# Editing a minibinder against an N-acetyltransferase domain-containing protein

The target is an N-acetyltransferase domain-containing protein.

Target sequence: MLDIRRASRHDALQTYAIRRQAILWQCTEAYDVALAQAWADVPFTEGYAALVAEHFHLACMGDTIVATGMLDLRSGELGALFVLPAFMGRGIARAMVEHLEGIARAEGLEAVNLDSTLNAAAFYRRCGYIGDALSVYQSPFGLELSCIPMRKVLVEV

Starting binder: SLEVLEEIQKYILELADELVEIQIKLGWMESAIEDNAEKIPEDVRKRLLDRIDAAIKAVNRALHILMDLYDDVEEEKKKVRERRRRQ

This is the structural model for those sequences.
Amino acid sequence: MLDIRRASRHDALQTYAIRRQAILWQCTEAYDVALAQAWADVPFTEGYAALVAEHFHLACMGDTIVATGMLDLRSGELGALFVLPAFMGRGIARAMVEHLEGIARAEGLEAVNLDSTLNAAAFYRRCGYIGDALSVYQSPFGLELSCIPMRKVLVEV
Amino acid sequence: SLEVLEEIQKYILELADELVEIQIKLGWMESAIEDNAEKIPEDVRKRLLDRIDAAIKAVNRALHILMDLYDDVEEEKKKVRERRRRQ
Repeated sequence: MLDIRRASRHDALQTYAIRRQAILWQCTEAYDVALAQAWADVPFTEGYAALVAEHFHLACMGDTIVATGMLDLRSGELGALFVLPAFMGRGIARAMVEHLEGIARAEGLEAVNLDSTLNAAAFYRRCGYIGDALSVYQSPFGLELSCIPMRKVLVEV
Repeated sequence: SLEVLEEIQKYILELADELVEIQIKLGWMESAIEDNAEKIPEDVRKRLLDRIDAAIKAVNRALHILMDLYDDVEEEKKKVRERRRRQ
């Protein structure tokens, strides 16, 4: 039974480690290995722990945290979507996206935006996100990653 | 000293990564059991999954304690920095 809940600060080391493992398992085909490693090795900071406490949600199967997802309600940005490698391919990422979109709708957001990794763009298209332009994501720590900015309108016409 | 405190935090981050690797392996064990459920008597399957869940809970407790330790070290670093600024 999948349950999705808000994260707290106590979860921050775990979400950081899940992020690291997911990047190393999923992104090395789409990005240079050294770049994927550098992105996984972005330091753990007080700012990250605060971000987890403020914006992160956790998908849990029983007591196992199997995925993260972030929604910033002020910007409409969806991010930090990471699935623990052993739990990939079970629809967990889609469930997290749908959960966050439900929150966005309930809070009155008209759209959700994200910067997709190259390897995740097909997944987001299946979730109804639109975008095909290549861009560059600028990490707060000076890394540059090719990405595809995408957007989904939540309101029906 | 500040250098020792920073080294302790480095170990904490390494331990957190290792603990999540353990959770990944426990997840693969659960997947193997679930994927072969009809080949395993139901009572055996339940007992195995209960043991694995207990191990996952122990890992979660360890991760939460390490987060507390990380925060304690960060607070001590702030005190060291404040003492250096006053001198």

All structures and outcomes here are a model's predictions, plausible but untested by experiment.

## Side chains along the two contact helices

Trial 1 edits the binder with Leu13Phe + Leu63Ile + Asp71Tyr. On helix 1, Leu13 rests against target Tyr16 and Phe44. On helix 2, Leu63 touches target Gln14, and Asp71 forms a salt bridge with target Arg9. Predicted affinity decreases. Phe13 trades target Tyr16 for target Leu13, Ile63 keeps the same partner, and Tyr71 lies against target Arg9 with no charge to pair. Added bulk may fit poorly here, though no single edit can be blamed.

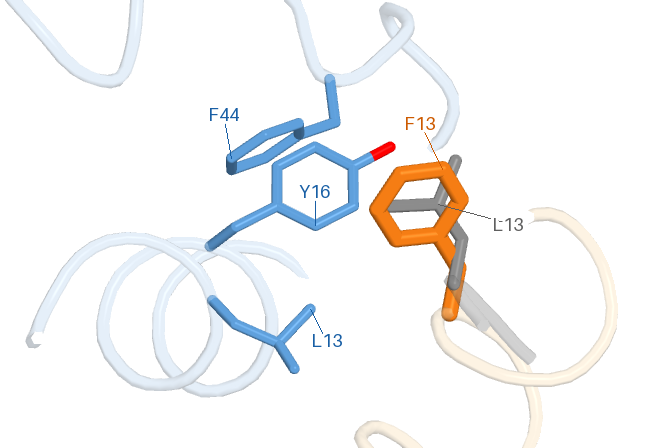
Leu13Phe, with the old side chain in gray, the new one in orange, and target Leu13, Tyr16 and Phe44 in blue. These views use one predicted model apiece and draw its polar contacts as dashes; the description keeps to bonds found in a majority of the models.

Trial 2 tries Gln23Arg + Glu30Ile on helix 1, where Gln23 hydrogen-bonds to target Gln14 and Glu30 grazes target Phe87. The design ranks far worse. Arg23 keeps that bond and reaches target Thr64 and Ile65, while Ile30 makes no lasting contact. Nearby binder residues lose contacts with target Ile18 and Gln21, so accommodating the long arginine may shift the helix.

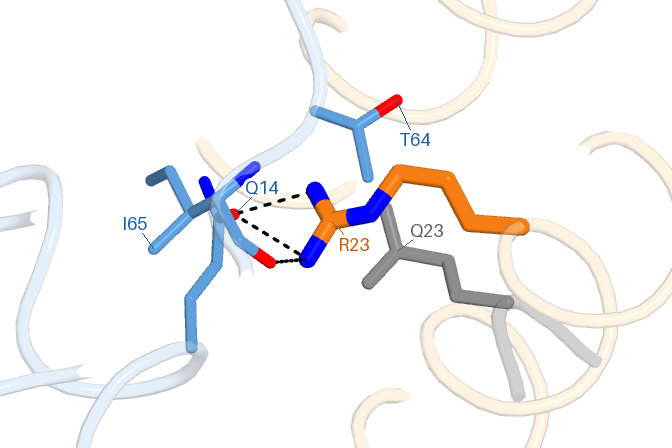
Gln23Arg beside target Gln14, Thr64 and Ile65.

Trial 3 is Met67Phe, at a helix 2 methionine nestled among target Arg9, His10, Ala12, Leu13 and Phe44. Predicted binding is weaker. The ring loses target Ala12 and Phe44, perhaps because in this setting it adapts less well than a flexible chain.

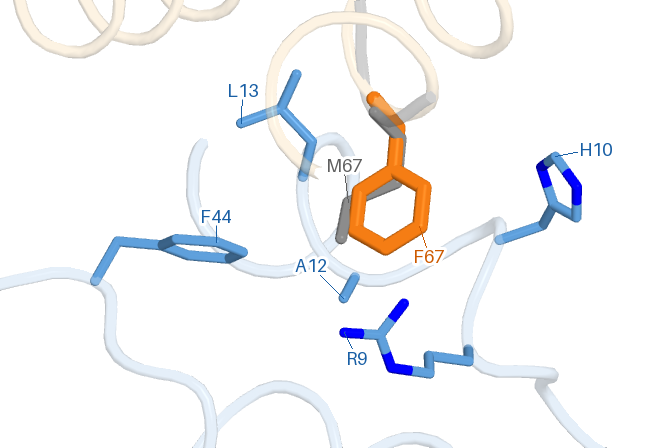
Met67Phe among target Arg9, His10, Ala12, Leu13 and Phe44.

Trial 4 combines Asp17Pro + Glu30Val + Ser31Tyr on helix 1. Asp17 makes a salt bridge to target Arg20 and a hydrogen bond to target Gln21, Glu30 skims target Phe87, and Ser31 hydrogen-bonds to target Arg90. The variant is predicted to bind more weakly. Tyr31 keeps its bond and adds packing, but Val30 is out of contact and Pro17 loses both polar links. That loss, along with proline's tendency to disrupt helices, is a likely cause.

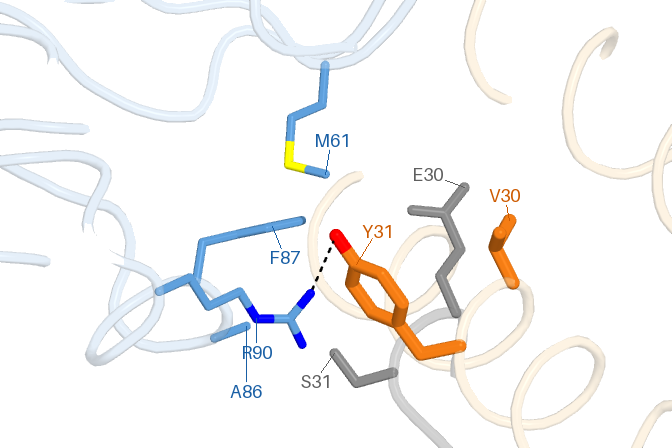
Ser31Tyr + Glu30Val near target Ala86, Phe87 and Arg90.

Trial 5 makes Ile12Leu + Val20Glu + Gly27Ser, also on helix 1. Ile12 touches target Leu13, Val20 sits on target Ala17 and Ile18, and Gly27 brushes target Ala86 and Phe87. By the model, this design is less likely to bind, leaving the starting binder as the incumbent. Leu12 disengages, Ser27 meets target Phe87, and Glu20 bonds to target Gln14 but leaves target Ile18. Placing a charge in a largely hydrophobic spot may cost more than a hydrogen bond repays.

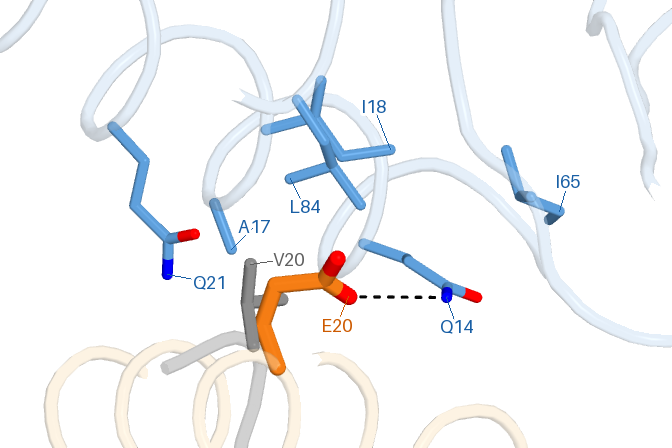
Val20Glu among target Gln14, Ala17, Ile18, Gln21 and Leu84.

## Helix 1, on and off the contact face

Trial 6 is Leu15Ala, at a binder position with no stable target contact. Predicted affinity increases, and this becomes the incumbent. Ala15 also stays off the target. Elsewhere, binder Ile56 gains contact with target Asp63, and binder Asn60 loses its bond to target Gln14. These shifts do not readily explain the gain.

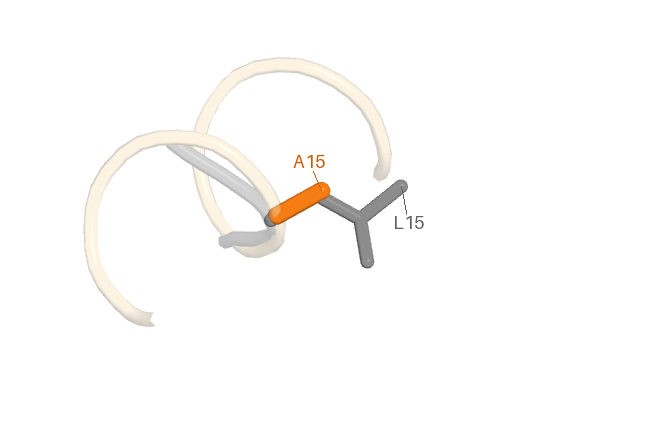
Leu15Ala, with no target residue close enough to draw.

Trial 7, Leu13Gly, removes the binder side chain lying against target Tyr16 and Phe44. The ranking is about level, so the incumbent stays. Gly13 only grazes target Leu13, while binder Ile12 and Asp17 gain packing against target Leu13 and Arg20, respectively. Either these compensate or the leucine contributes little.

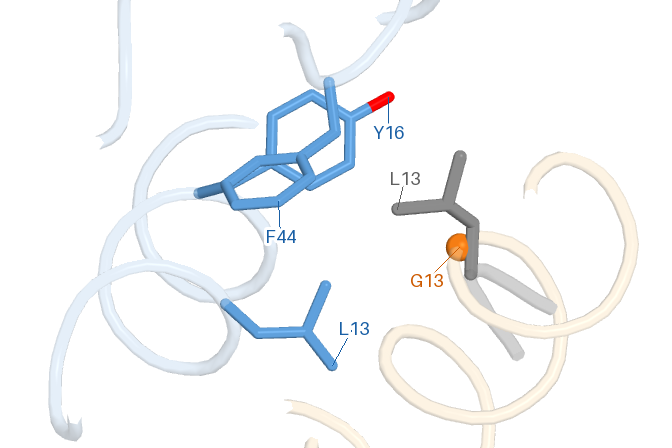
Leu13Gly beside target Leu13, Tyr16 and Phe44.

Trial 8 applies Asp17Ser to the binder's partner for target Arg20 and Gln21. The design ranks worse. Ser17 retains only a hydrogen bond to target Arg20. Since this edit stands alone, it suggests that aspartate's charge and reach matter.

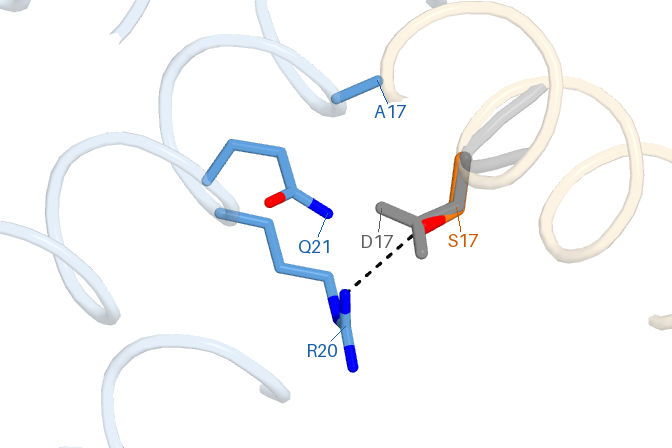
Asp17Ser facing target Ala17, Arg20 and Gln21.

## Helix 2 and the edges of the interface

Trial 9 pairs Ile56Val + Tyr70Trp on helix 2. Ile56 contacts target Asp63 and Thr64, and Tyr70 leans on target Phe44. The result is predicted to bind more tightly, and both edits join the incumbent. Each new residue keeps the same partners. Tryptophan's broader ring may cover target Phe44 better, but the contacts do not show which edit helps.

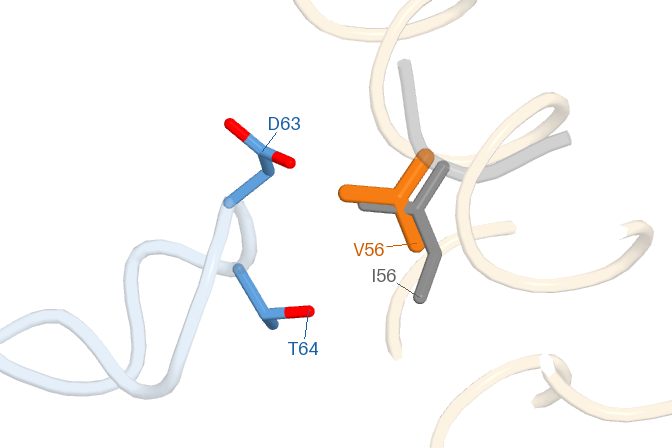
Ile56Val against target Asp63 and Thr64.

Trial 10 is Met29Ala + Met67Phe. Met29, on helix 1, has no lasting target contact, while Met67 touches target His10, Ala12, Leu13 and Phe44. Predicted affinity is essentially unchanged, and neither edit is kept. Ala29 stays off the target. This time Phe67 holds target Phe44 and reaches target Ala49, so the ring's effect may depend on the surrounding binder sequence.

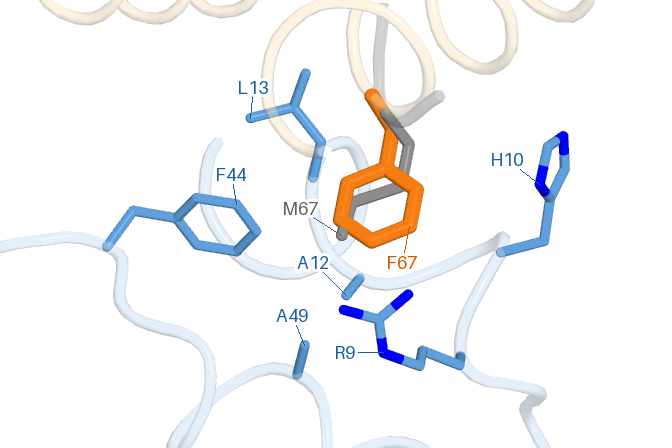
Met67Phe among target Arg9, His10, Leu13, Phe44 and Ala49.

Trial 11 brings Asp17Ser + Glu30Leu + Leu66Asn. Asp17 engages target Arg20 and Gln21, Glu30 grazes target Phe87, and Leu66 on helix 2 brushes target Leu13. Predicted binding is weaker than the incumbent's. Asn66 settles against target Leu13, Leu30 makes no stable contact, and Ser17 again keeps just one hydrogen bond. Losing the aspartate could be explanation enough, as in trial 8.

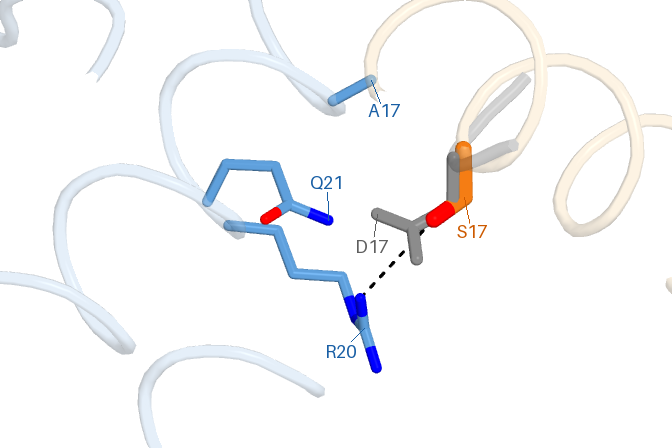
Asp17Ser with target Ala17, Arg20 and Gln21.

Trial 12, Val56Leu, lengthens the binder side chain resting on target Asp63 and Thr64. It ranks about the same, and valine stays. Leu56 only skims target Thr64, and binder Asn60 loses its bond to the backbone of target Asp63. This edge seems to tolerate looser packing.

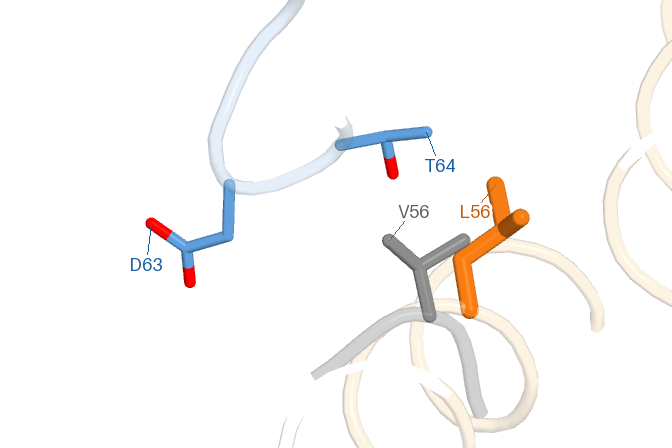
Val56Leu beside target Asp63 and Thr64.

Trial 13 tries Ser31Tyr + Lys57Arg + Asp71Ser. Ser31 bonds to target Arg90, Lys57 on helix 2 touches target Asp63, and Asp71 pairs with target Arg9 while close to the negative target Glu46. Predicted binding hardly moves, so the incumbent stands. Tyr31 merely brushes its partner, Arg57 forms a salt bridge with target Asp63, and Ser71 hydrogen-bonds to target Arg9. Gains and losses may cancel, especially as serine removes both an attraction and a repulsion.

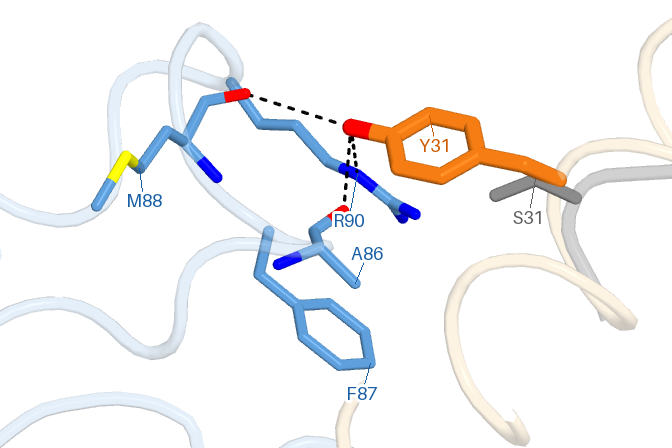
Ser31Tyr near target Ala86, Phe87, Met88 and Arg90.

Trial 14 is Met67Ser, shortening the binder side chain among target His10, Ala12, Leu13 and Phe44. The model finds it about as likely to bind, and methionine is retained. Ser67 contacts only target His10, where a new hydrogen bond to the backbone may offset the lost packing.

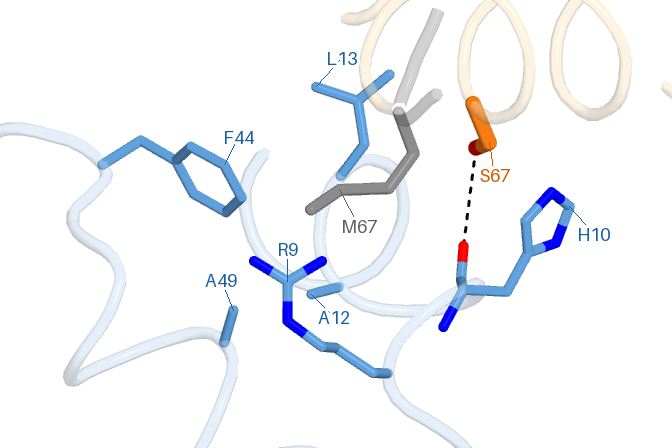
Met67Ser among target His10, Ala12, Leu13 and Phe44.

Trial 15 combines Glu21Lys + Leu63Phe + Glu74Lys. Glu21 on helix 1 hydrogen-bonds to target Gln21. On helix 2, Leu63 touches target Gln14 and Glu74 has no stable partner. Predicted affinity increases, and all three edits are kept. Lys21 loses the bond but still lies against target Gln21. Phe63 spreads across target Leu13, Gln14 and Ala17, and Lys74 forms a salt bridge with target Glu46, despite the positive target Arg9 nearby. Broader packing and the new charge pair are plausible contributors, though neither is tested alone.

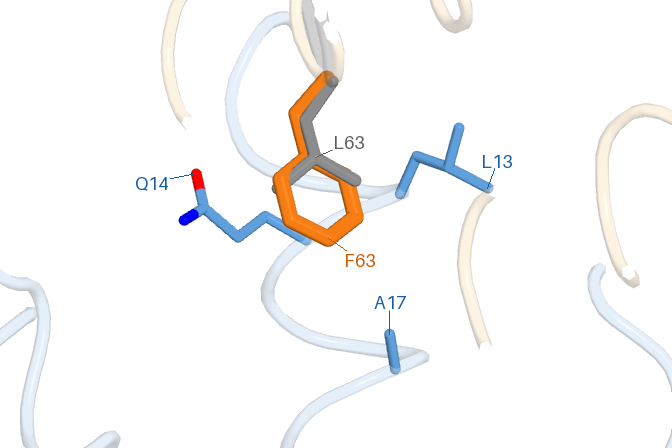
Leu63Phe against target Leu13, Gln14 and Ala17.

## The interface as a whole

The best design carries Leu15Ala + Glu21Lys + Ile56Val + Leu63Phe + Tyr70Trp + Glu74Lys and ranks far better than the start, with a confidently predicted interface.

Final binder: SLEVLEEIQKYILEAADELVKIQIKLGWMESAIEDNAEKIPEDVRKRLLDRIDAAVKAVNRAFHILMDLWDDVKEEKKKVRERRRRQ

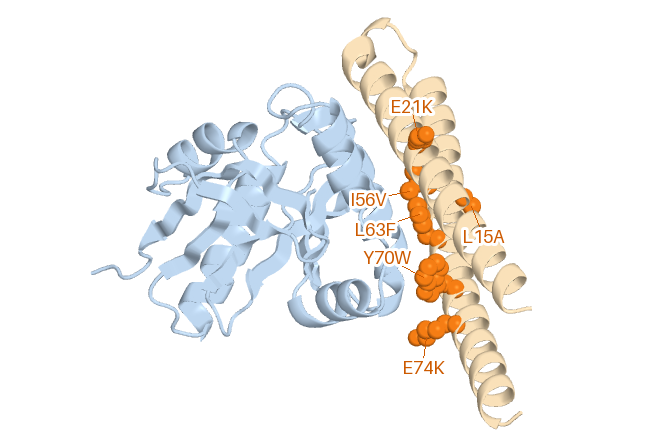
The final complex, with the target in pale blue, the binder in pale orange and the changed side chains as orange spheres.

On binder helix 1, the predictions favor aspartate at position 17, facing target Arg20 and Gln21. Beyond it runs a hydrophobic strip: Val20 on target Ala17 and Ile18, Ile24 on target Leu84 and Pro85, and Trp28 on target Trp25. Positions 24 and 28 are never edited, so their role is inferred from contacts alone. Off the contact face, alanine is favored over leucine at 15.

On binder helix 2, the model prefers valine at 56 together with tryptophan at 70, which covers target Phe44. It also favors phenylalanine at 63 across target Leu13, Gln14 and Ala17, in combination with lysine at 74 near target Glu46 and lysine at 21 on helix 1.

Binder positions 13 and 67 accept much smaller residues without predicted gain or loss, so visible packing is not always essential. The predictions argue against serine at 17 and, less certainly because the edits come in groups, against proline at 17, glutamate at 20, arginine at 23 and hydrophobic replacements for binder Glu30.